A minibinder for a Streptomyces maleylpyruvate isomerase domain protein

The surface this binder covers combines a polar stretch of helix with loops rich in aromatic side chains and dotted with charges. It belongs to a Streptomyces protein containing a mycothiol-dependent maleylpyruvate isomerase metal-binding domain. All structures and changes in binding described here are computed, not measured.

Target sequence: MNEPWDSLVSAAAEDSAALLEKCAGDWSRPAGELTWSCTQTVDHLSQAVYGYAALLIARPTDRYVALRVAMDASAPADEIAESVRIGGTLLAQTVRTTDPGAWAWHPWGPGDASAFAAAGALELLVHSRDIAQGFGIEAALDGELCAPVVDRLFPEAPSGQRPADTLLWCAGRIALPGLPRRTDWRWDGTAR

Starting binder sequence: MLTPEEVVEAVREAKERGDKEAVDALLKTFTQEASQALYLSGDVRLFAFVMKAAPKYNIKPPT

In silico complex, binder last:
Amino acid sequence: MNEPWDSLVSAAAEDSAALLEKCAGDWSRPAGELTWSCTQTVDHLSQAVYGYAALLIARPTDRYVALRVAMDASAPADEIAESVRIGGTLLAQTVRTTDPGAWAWHPWGPGDASAFAAAGALELLVHSRDIAQGFGIEAALDGELCAPVVDRLFPEAPSGQRPADTLLWCAGRIALPGLPRRTDWRWDGTAR
Amino acid sequence: MLTPEEVVEAVREAKERGDKEAVDALLKTFTQEASQALYLSGDVRLFAFVMKAAPKYNIKPPT
Repeated sequence: MNEPWDSLVSAAAEDSAALLEKCAGDWSRPAGELTWSCTQTVDHLSQAVYGYAALLIARPTDRYVALRVAMDASAPADEIAESVRIGGTLLAQTVRTTDPGAWAWHPWGPGDASAFAAAGALELLVHSRDIAQGFGIEAALDGELCAPVVDRLFPEAPSGQRPADTLLWCAGRIALPGLPRRTDWRWDGTAR
Repeated sequence: MLTPEEVVEAVREAKERGDKEAVDALLKTFTQEASQALYLSGDVRLFAFVMKAAPKYNIKPPT
């Protein structure tokens, strides 16, 4: 049974955008425990999502593409959220139309449409939570979105925890019972 | 001790002059903070160059 990867990206982008709409105020504050400001974090989130779409279109075998997308993070929160929805729509449509055998280079290993869809969803879910934490806003990630990301990108993820907590541990954001917080994590897009 | 921004500039200069030994030495100690500074600099070509080398030097992309 195949997970519809384009739908995962769309849902993650909508959850991310809805959360960011609540983040009114000074975006120069740190995003959660990151050393980046909320401004820098949403700019990175945007570049990652557009960048994964660009990788699936260009399909380089040994490099990134020469593209930098910048978010206007000085815009009101609802326009920032709109821009995140745009990025999610672009990636979802690219994933949907990408040939199943296509792949592109990434520093952590080659990725196909499902890998970059999952990586994009990771960026959307986790970084929007980082930003929300900067604003003191509680963010409960949707476990139905987190589970396929964990399954696709983190084959060594622990079992027995809620999918949202598992994803956050995989991405170095929290500790789990008996498992200290990760400090050097990466995802694995290897086709399986 | 070089700041992350100074490391990025040193890499740029070494690359521009074709000094592969200097690039190798700088990338062997290229920190996460240097990756962040490089990303924030907006130098797309240098970012692509360093990220192409990242698997060899265990350099973390921005995440």

The 63-residue binder meets the target through its third and fourth helices and its C-terminal loop. All mutations are in the binder, and each mutant is compared with the parent sequence, meaning the best design so far.

1. Would the p.Val44Phe/p.Pro62Met mutant hurt the binder's grip on the target? Prediction: Yes, it would weaken binding. Binder Val44, in helix 4, rests against target Ala66, Leu67 and Arg68, while Pro62, in the terminal loop, meets target Trp36. The mutant cannot be placed reliably. Phenylalanine may crowd the target loop, but losing the rigid proline could also matter. The starting design remains the parent.

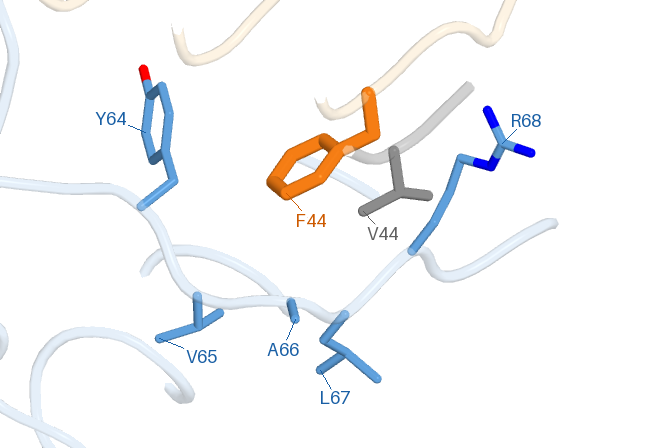
The p.Val44Phe site near target Ala66, Leu67 and Arg68, with the old side chain gray, the new one orange and target residues blue. These views use one predicted model apiece and draw its polar contacts as dashes; only those that persist from model to model count as bonds in the text.

2. Does p.Val44Ala render the binder less effective at binding the target? Prediction: No, more effective. Alanine keeps the contacts with target Ala66 and Leu67 while giving up Arg68, and binder Ala48 now reaches target Tyr64. A smaller side chain plausibly lets helix 4 settle closer to this loop. This mutant becomes the parent sequence.

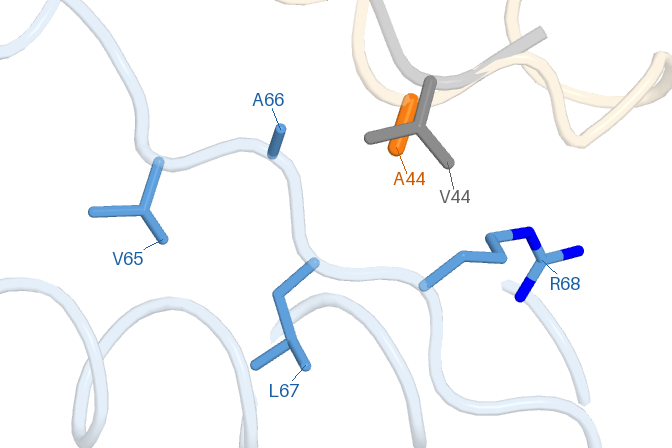
The p.Val44Ala site beside target Val65, Ala66, Leu67 and Arg68.

3. Is binding to the target lower or higher after p.Ala48Val/p.Met51Leu? Prediction: Much lower. Both helix 4 residues lie against target Tyr64 in the parent, and no dependable bound structure emerges for the mutant. Branched side chains may fit poorly around that ring, though neither mutation is tested alone. Both are dropped.

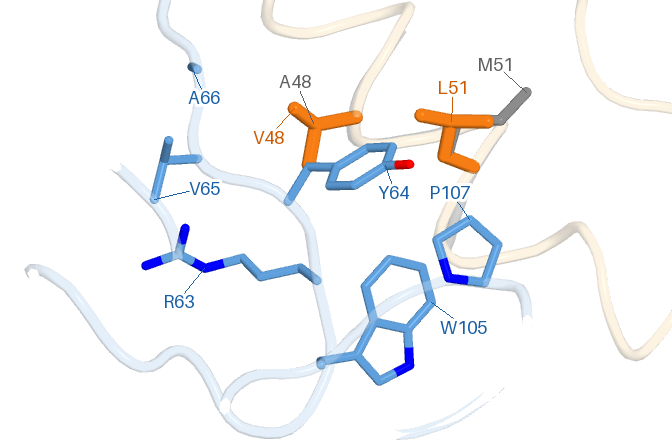
The p.Ala48Val/p.Met51Leu mutant laid onto the parent's pose, near target Tyr64 and Pro107.

4. Suppose someone swaps in p.Gln36Val/p.Leu40Gln/p.Ala44Trp. Would that be an upgrade for binding? Prediction: No, a large downgrade. In the parent, helix 3 residues Gln36 and Leu40 touch target Trp36 and Gln40, respectively, and binder Ala44 sits against target Ala66 and Leu67. The mutant's placement is uncertain. Tryptophan seems too bulky for a site that favors alanine over valine, but the other mutations may share the blame. The parent stands.

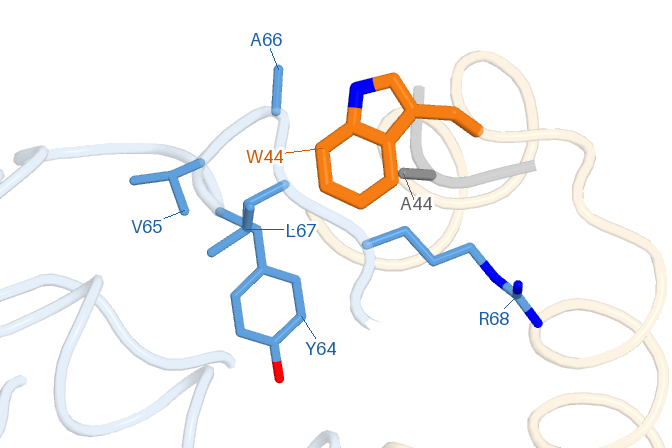
The p.Ala44Trp site with the target loop from Tyr64 to Arg68.

5. Is p.Ala48Gln better, worse or the same as the parent sequence for binding the target? Prediction: Worse. Glutamine still touches target Tyr64 and adds a hydrogen bond to its backbone, while the backbone of binder Tyr39 bonds to target Arg68. However, binder Ala44 loses target Ala66 and Leu67, and binder Pro62 loses target Trp36. The new bonds apparently fail to repay the lost packing, and the parent is retained.

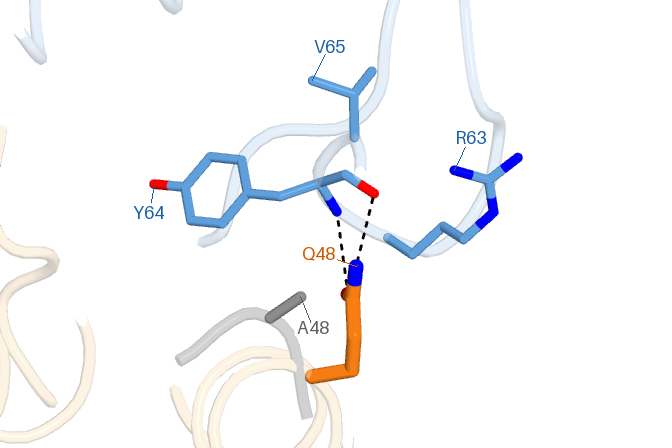
The p.Ala48Gln site beside target Arg63, Tyr64 and Val65.

6. Would p.Tyr39Phe/p.Leu40Ile/p.Pro61Lys loosen the binder's hold on the target? Prediction: Yes, severely. Binder Tyr39, in helix 3, hydrogen-bonds to target His44 and lies against Gln47. Binder Leu40 meets target Gln40, and binder Pro61 nestles against target Pro107 and Trp108. Removing the tyrosine hydroxyl or the proline ring could be costly, but without a trustworthy model of the complex the cause stays open. None is kept.

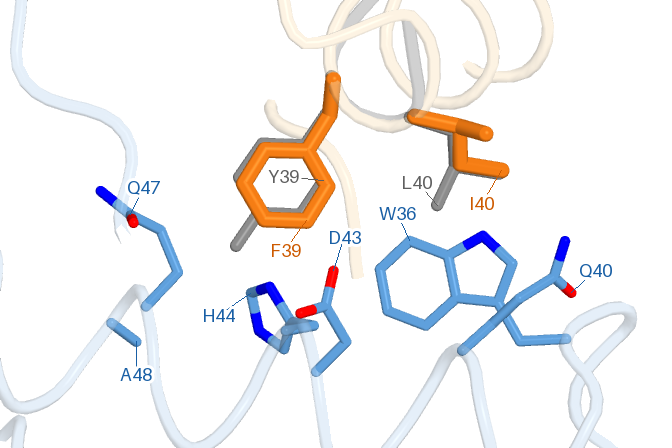
The p.Tyr39Phe/p.Leu40Ile mutations laid onto the parent's pose, near target Gln40, His44 and Gln47.

7. Does p.Tyr39Glu/p.Ala48Gln make the binder less effective at binding the target? Prediction: No, more effective. Binder Glu39 keeps a hydrogen bond to target His44 and contact with Gln47, while binder Gln48 touches target Val65 as well as Tyr64. Binder Leu40 gains target Asp43 and binder Met51 gains target Pro107, although Pro62 leaves target Trp36. Only Glu39 separates this from mutant 5, so it helps when Gln48 is present, perhaps by fitting the polar helix more compactly than tyrosine. Both mutations carry forward.

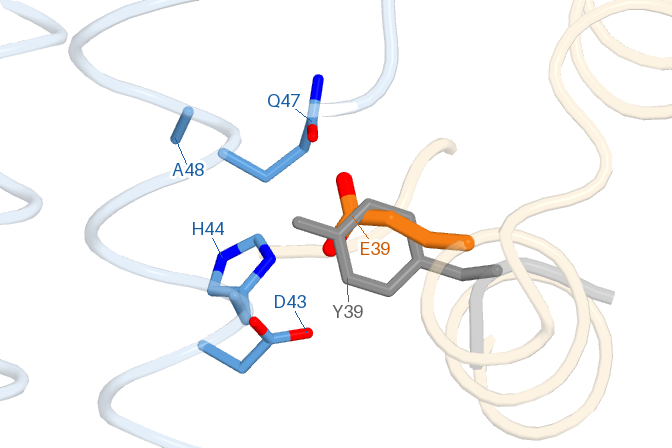
The p.Tyr39Glu site with target Asp43, His44 and Gln47.

8. Is binding lower or higher after p.Phe47Leu/p.Met51Arg/p.Lys60Ser? Prediction: Far lower. The parent's Phe47 and Met51 cover target Tyr64, with Met51 also reaching target Pro107, and its loop residue Lys60 forms a salt bridge with target Asp184. The mutant has no convincing bound arrangement. It removes an aromatic ring, puts charge into a nonpolar patch and deletes an ion pair, any of which could hurt. The parent is unchanged.

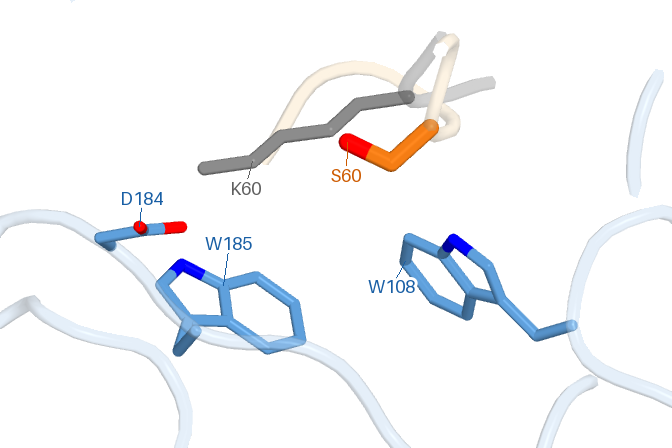
The p.Lys60Ser mutation laid onto the parent's pose, near target Trp108, Asp184 and Trp185.

9. Suppose p.Glu39Lys/p.Pro62Arg is introduced. Would that be an upgrade for binding? Prediction: No, a steep downgrade. Binder Glu39 hydrogen-bonds to target His44, which binder Pro62 only grazes. The new contacts cannot be assigned, but added positive charge may be unwelcome near this histidine, and lysine cannot accept a hydrogen bond as glutamate can. The pair is discarded.

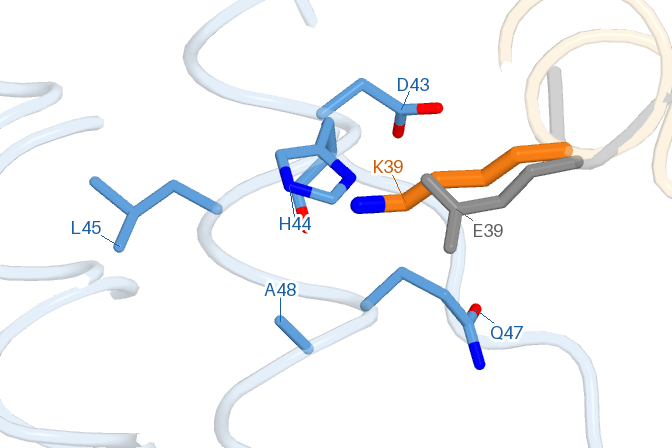
The p.Glu39Lys mutation laid onto the parent's pose, beside target Asp43, His44 and Gln47.

10. Is p.Gln32Glu/p.Ala34Asp/p.Lys56Glu better, worse or the same as the parent sequence for binding? Prediction: Better. Binder positions 32 and 34 in helix 3 and 56 in helix 4 make no lasting target contact before or after. Elsewhere, binder Gln48 gains a hydrogen bond to the target Tyr64 backbone and binder Pro55 gains target Pro107, while Leu40 loses target Asp43 and Lys60 its salt bridge to target Asp184. The added negative charge may act indirectly, with no single mutation creditable. All three join the parent sequence.

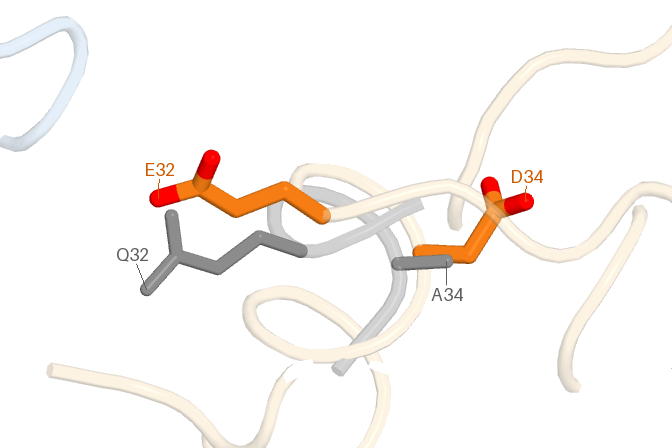
The p.Gln32Glu/p.Ala34Asp sites, with no target residue near enough to draw.

11. Would p.Glu39Trp/p.Ala44Val/p.Gln48Val hurt the binder's grip? Prediction: Yes, it would weaken binding. Binder Trp39 lies against target Asp43, His44 and Arg68 but lacks glutamate's hydrogen bond. Binder Val44 adds target Arg68, and binder Val48 keeps target Arg63 but cannot bond to the Tyr64 backbone. Extra nonpolar contact seems a poor trade for these polar links, and the parent stays.

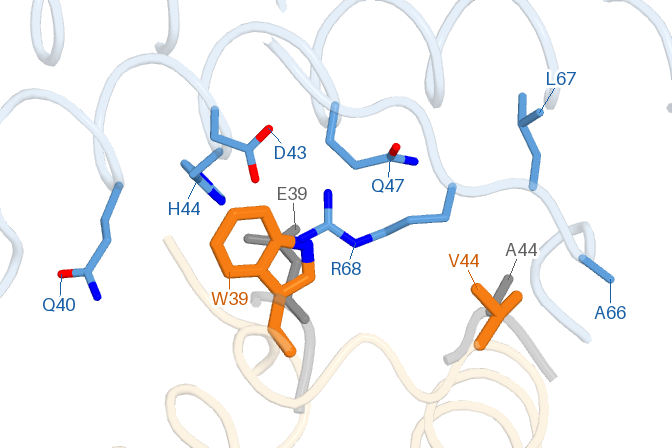
The p.Glu39Trp/p.Ala44Val sites with target Asp43, His44, Ala66, Leu67 and Arg68.

12. Does p.Asp24Ser render the binder less effective at binding? Prediction: Yes, far less effective. Binder Asp24, in helix 2, has no persistent contact with the target, yet the mutant cannot be positioned with confidence. The contacts do not explain this; an effect on the binder's own fold is one possibility. Aspartate is retained.

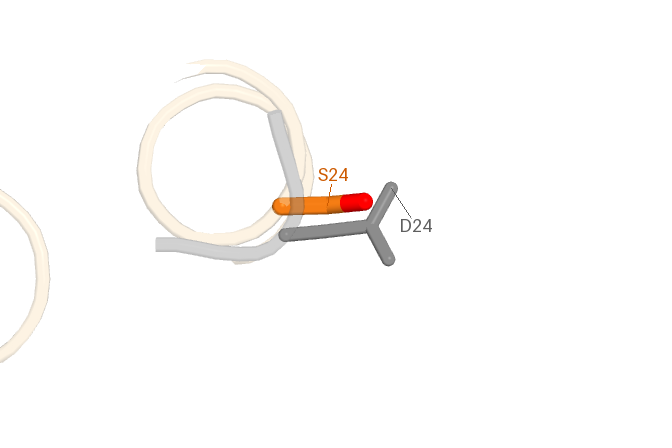
The p.Asp24Ser site, with no target residue close enough to show.

13. Is binding lower or higher after p.Glu39Gln/p.Gln48Leu? Prediction: Much lower. In the parent, Glu39 bonds to target His44, while Gln48 touches target Arg63 and bonds to the Tyr64 backbone. The mutant's binding mode is unresolved. Glutamine removes the charge at 39 and leucine the hydrogen-bonding amide at 48, so either could be responsible. Neither is adopted.

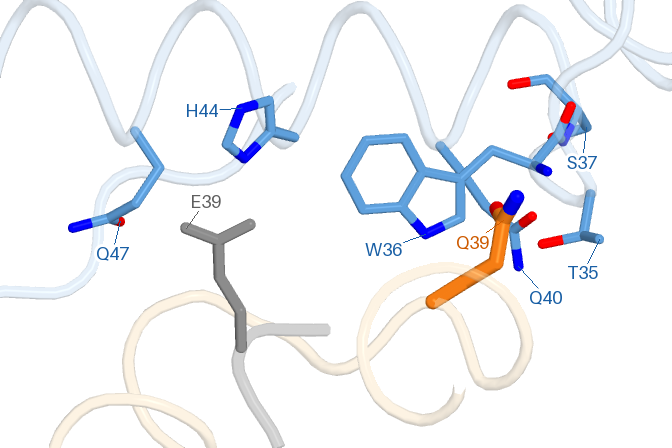
The p.Glu39Gln mutation laid onto the parent's pose, near target Gln40, His44 and Gln47.

14. Suppose someone swaps in p.Phe30Met. Would that be an upgrade for binding? Prediction: Yes, an upgrade. Neither side chain at this binder loop position engages the target steadily, though binder Gln48 gains contact with target Ala66. Flexible methionine might adjust how the helices sit, but the contacts offer no direct explanation. This mutant becomes the parent sequence.

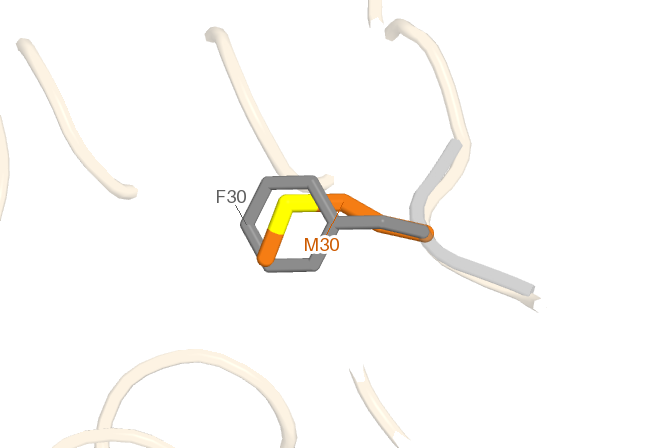
The p.Phe30Met site, with no target residue within drawing distance.

15. Is p.Lys52Tyr better, worse or the same as the parent sequence for binding? Prediction: Far worse. Binder Lys52, in helix 4, forms a salt bridge with target Asp62. No reliable complex emerges with tyrosine, which is neutral and cannot replace that ion pair, a likely reason for the loss. Lysine stays.

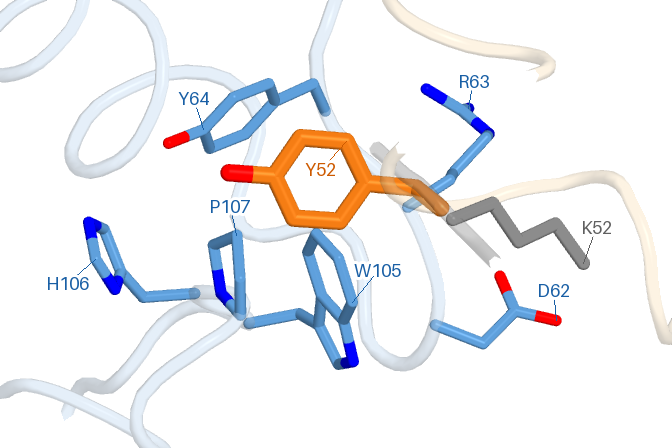
The p.Lys52Tyr mutant laid onto the parent's pose, near target Asp62, Arg63 and Trp105.

16. Would p.Leu40Ala/p.Gln48Asn/p.Pro55Val hurt the binder's grip on the target? Prediction: Yes, greatly. Binder Leu40 spans target Trp36, Gln40 and Asp43, whereas alanine merely brushes Arg68. Binder Pro55 rests on target Trp105 and Pro107, whereas valine scarcely reaches Pro107. Binder Asn48 bonds to the backbone of target Val65 instead of Tyr64. Although binder Gln36 gains a hydrogen bond to target Thr35, binder Ala44 loses target Ala66 and Leu67. The widespread loss of packing probably dominates, and the parent is kept.

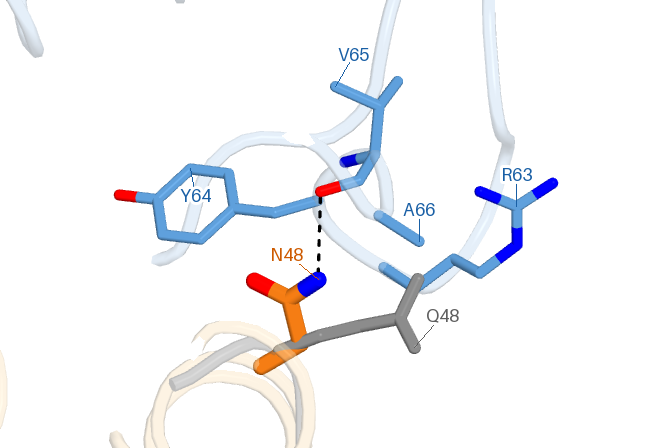
The p.Gln48Asn site with target Arg63, Tyr64, Val65 and Ala66.

17. Does p.Ala44Ile/p.Met51Leu/p.Lys52Tyr leave the binder less effective at binding? Prediction: Yes, much less effective. The parent's Ala44 meets target Ala66, Leu67 and Arg68, its Met51 meets target Tyr64 and Pro107, and its Lys52 pairs with target Asp62. The mutant's contacts are too uncertain to read. Mutant 15 suggests that p.Lys52Tyr alone could account for the drop, so little follows about the other two. All are dropped.

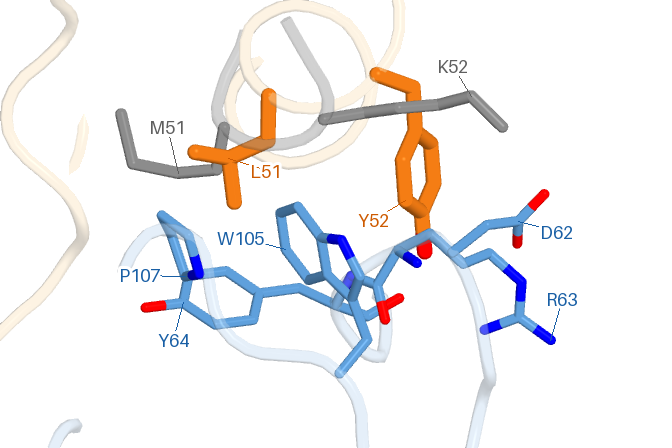
The p.Met51Leu/p.Lys52Tyr mutations laid onto the parent's pose, near target Asp62, Tyr64 and Pro107.

18. Is binding lower or higher after p.Lys52Met? Prediction: Far lower. Methionine resembles binder Lys52 in length and flexibility but has no charge to offer target Asp62, and no credible placement is found. Since tyrosine also fares badly here, the missing salt bridge is a likelier cause than shape. The parent sequence stands.

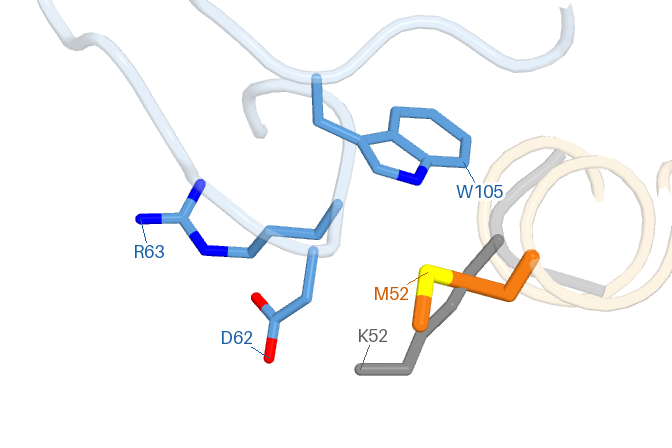
The p.Lys52Met site beside target Asp62, Arg63 and Trp105.

The best design overall is mutant 14, which carries p.Phe30Met/p.Gln32Glu/p.Ala34Asp/p.Tyr39Glu/p.Val44Ala/p.Ala48Gln/p.Lys56Glu. It is predicted to bind far better than the starting design, and its interface is modelled with confidence.

Final binder sequence: MLTPEEVVEAVREAKERGDKEAVDALLKTMTEEDSQALELSGDARLFQFVMKAAPEYNIKPPT

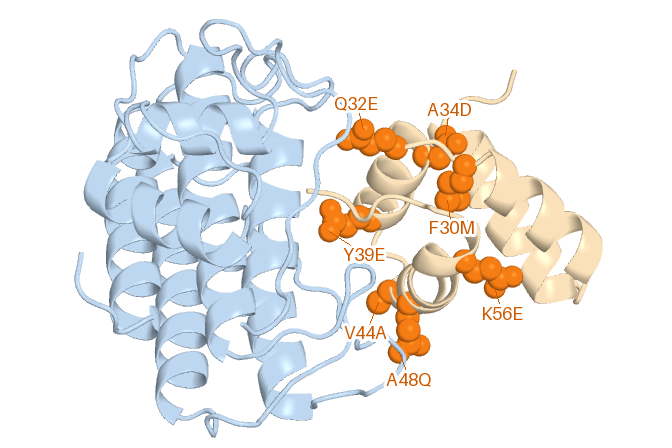
The whole final complex, with the target pale blue, the binder pale orange and side chains that differ from the start as orange spheres.

Along binder helix 4, the predictions favor a small residue at 44 against target Ala66, Leu67 and Arg68, and a positive lysine at 52 opposite target Asp62. Single mutations support both choices. They also favor binder Glu39, bonded to target His44, together with binder Gln48, bonded to the target Tyr64 backbone; that glutamine is unfavorable while position 39 is still tyrosine.

Nonpolar packing carries much of the remaining modelled interface, although these positions are only varied in combination. Binder Leu40 lies against target Trp36, Gln40 and Asp43, binder Phe47 and Met51 cover target Tyr64, and binder Pro55 and Pro61 rest on the target loop from Trp105 to Trp108. Binder Thr63, never varied, meets target Trp108, His127 and Trp185.

Away from the interface, the predictions favor binder Asp24, Met30 and the acidic set at 32, 34 and 56. They argue against neutralizing Lys52 and, more tentatively, against bulk at 44, positive charge at 39 or 51, branched nonpolar residues at 48, and replacing the prolines that face the target.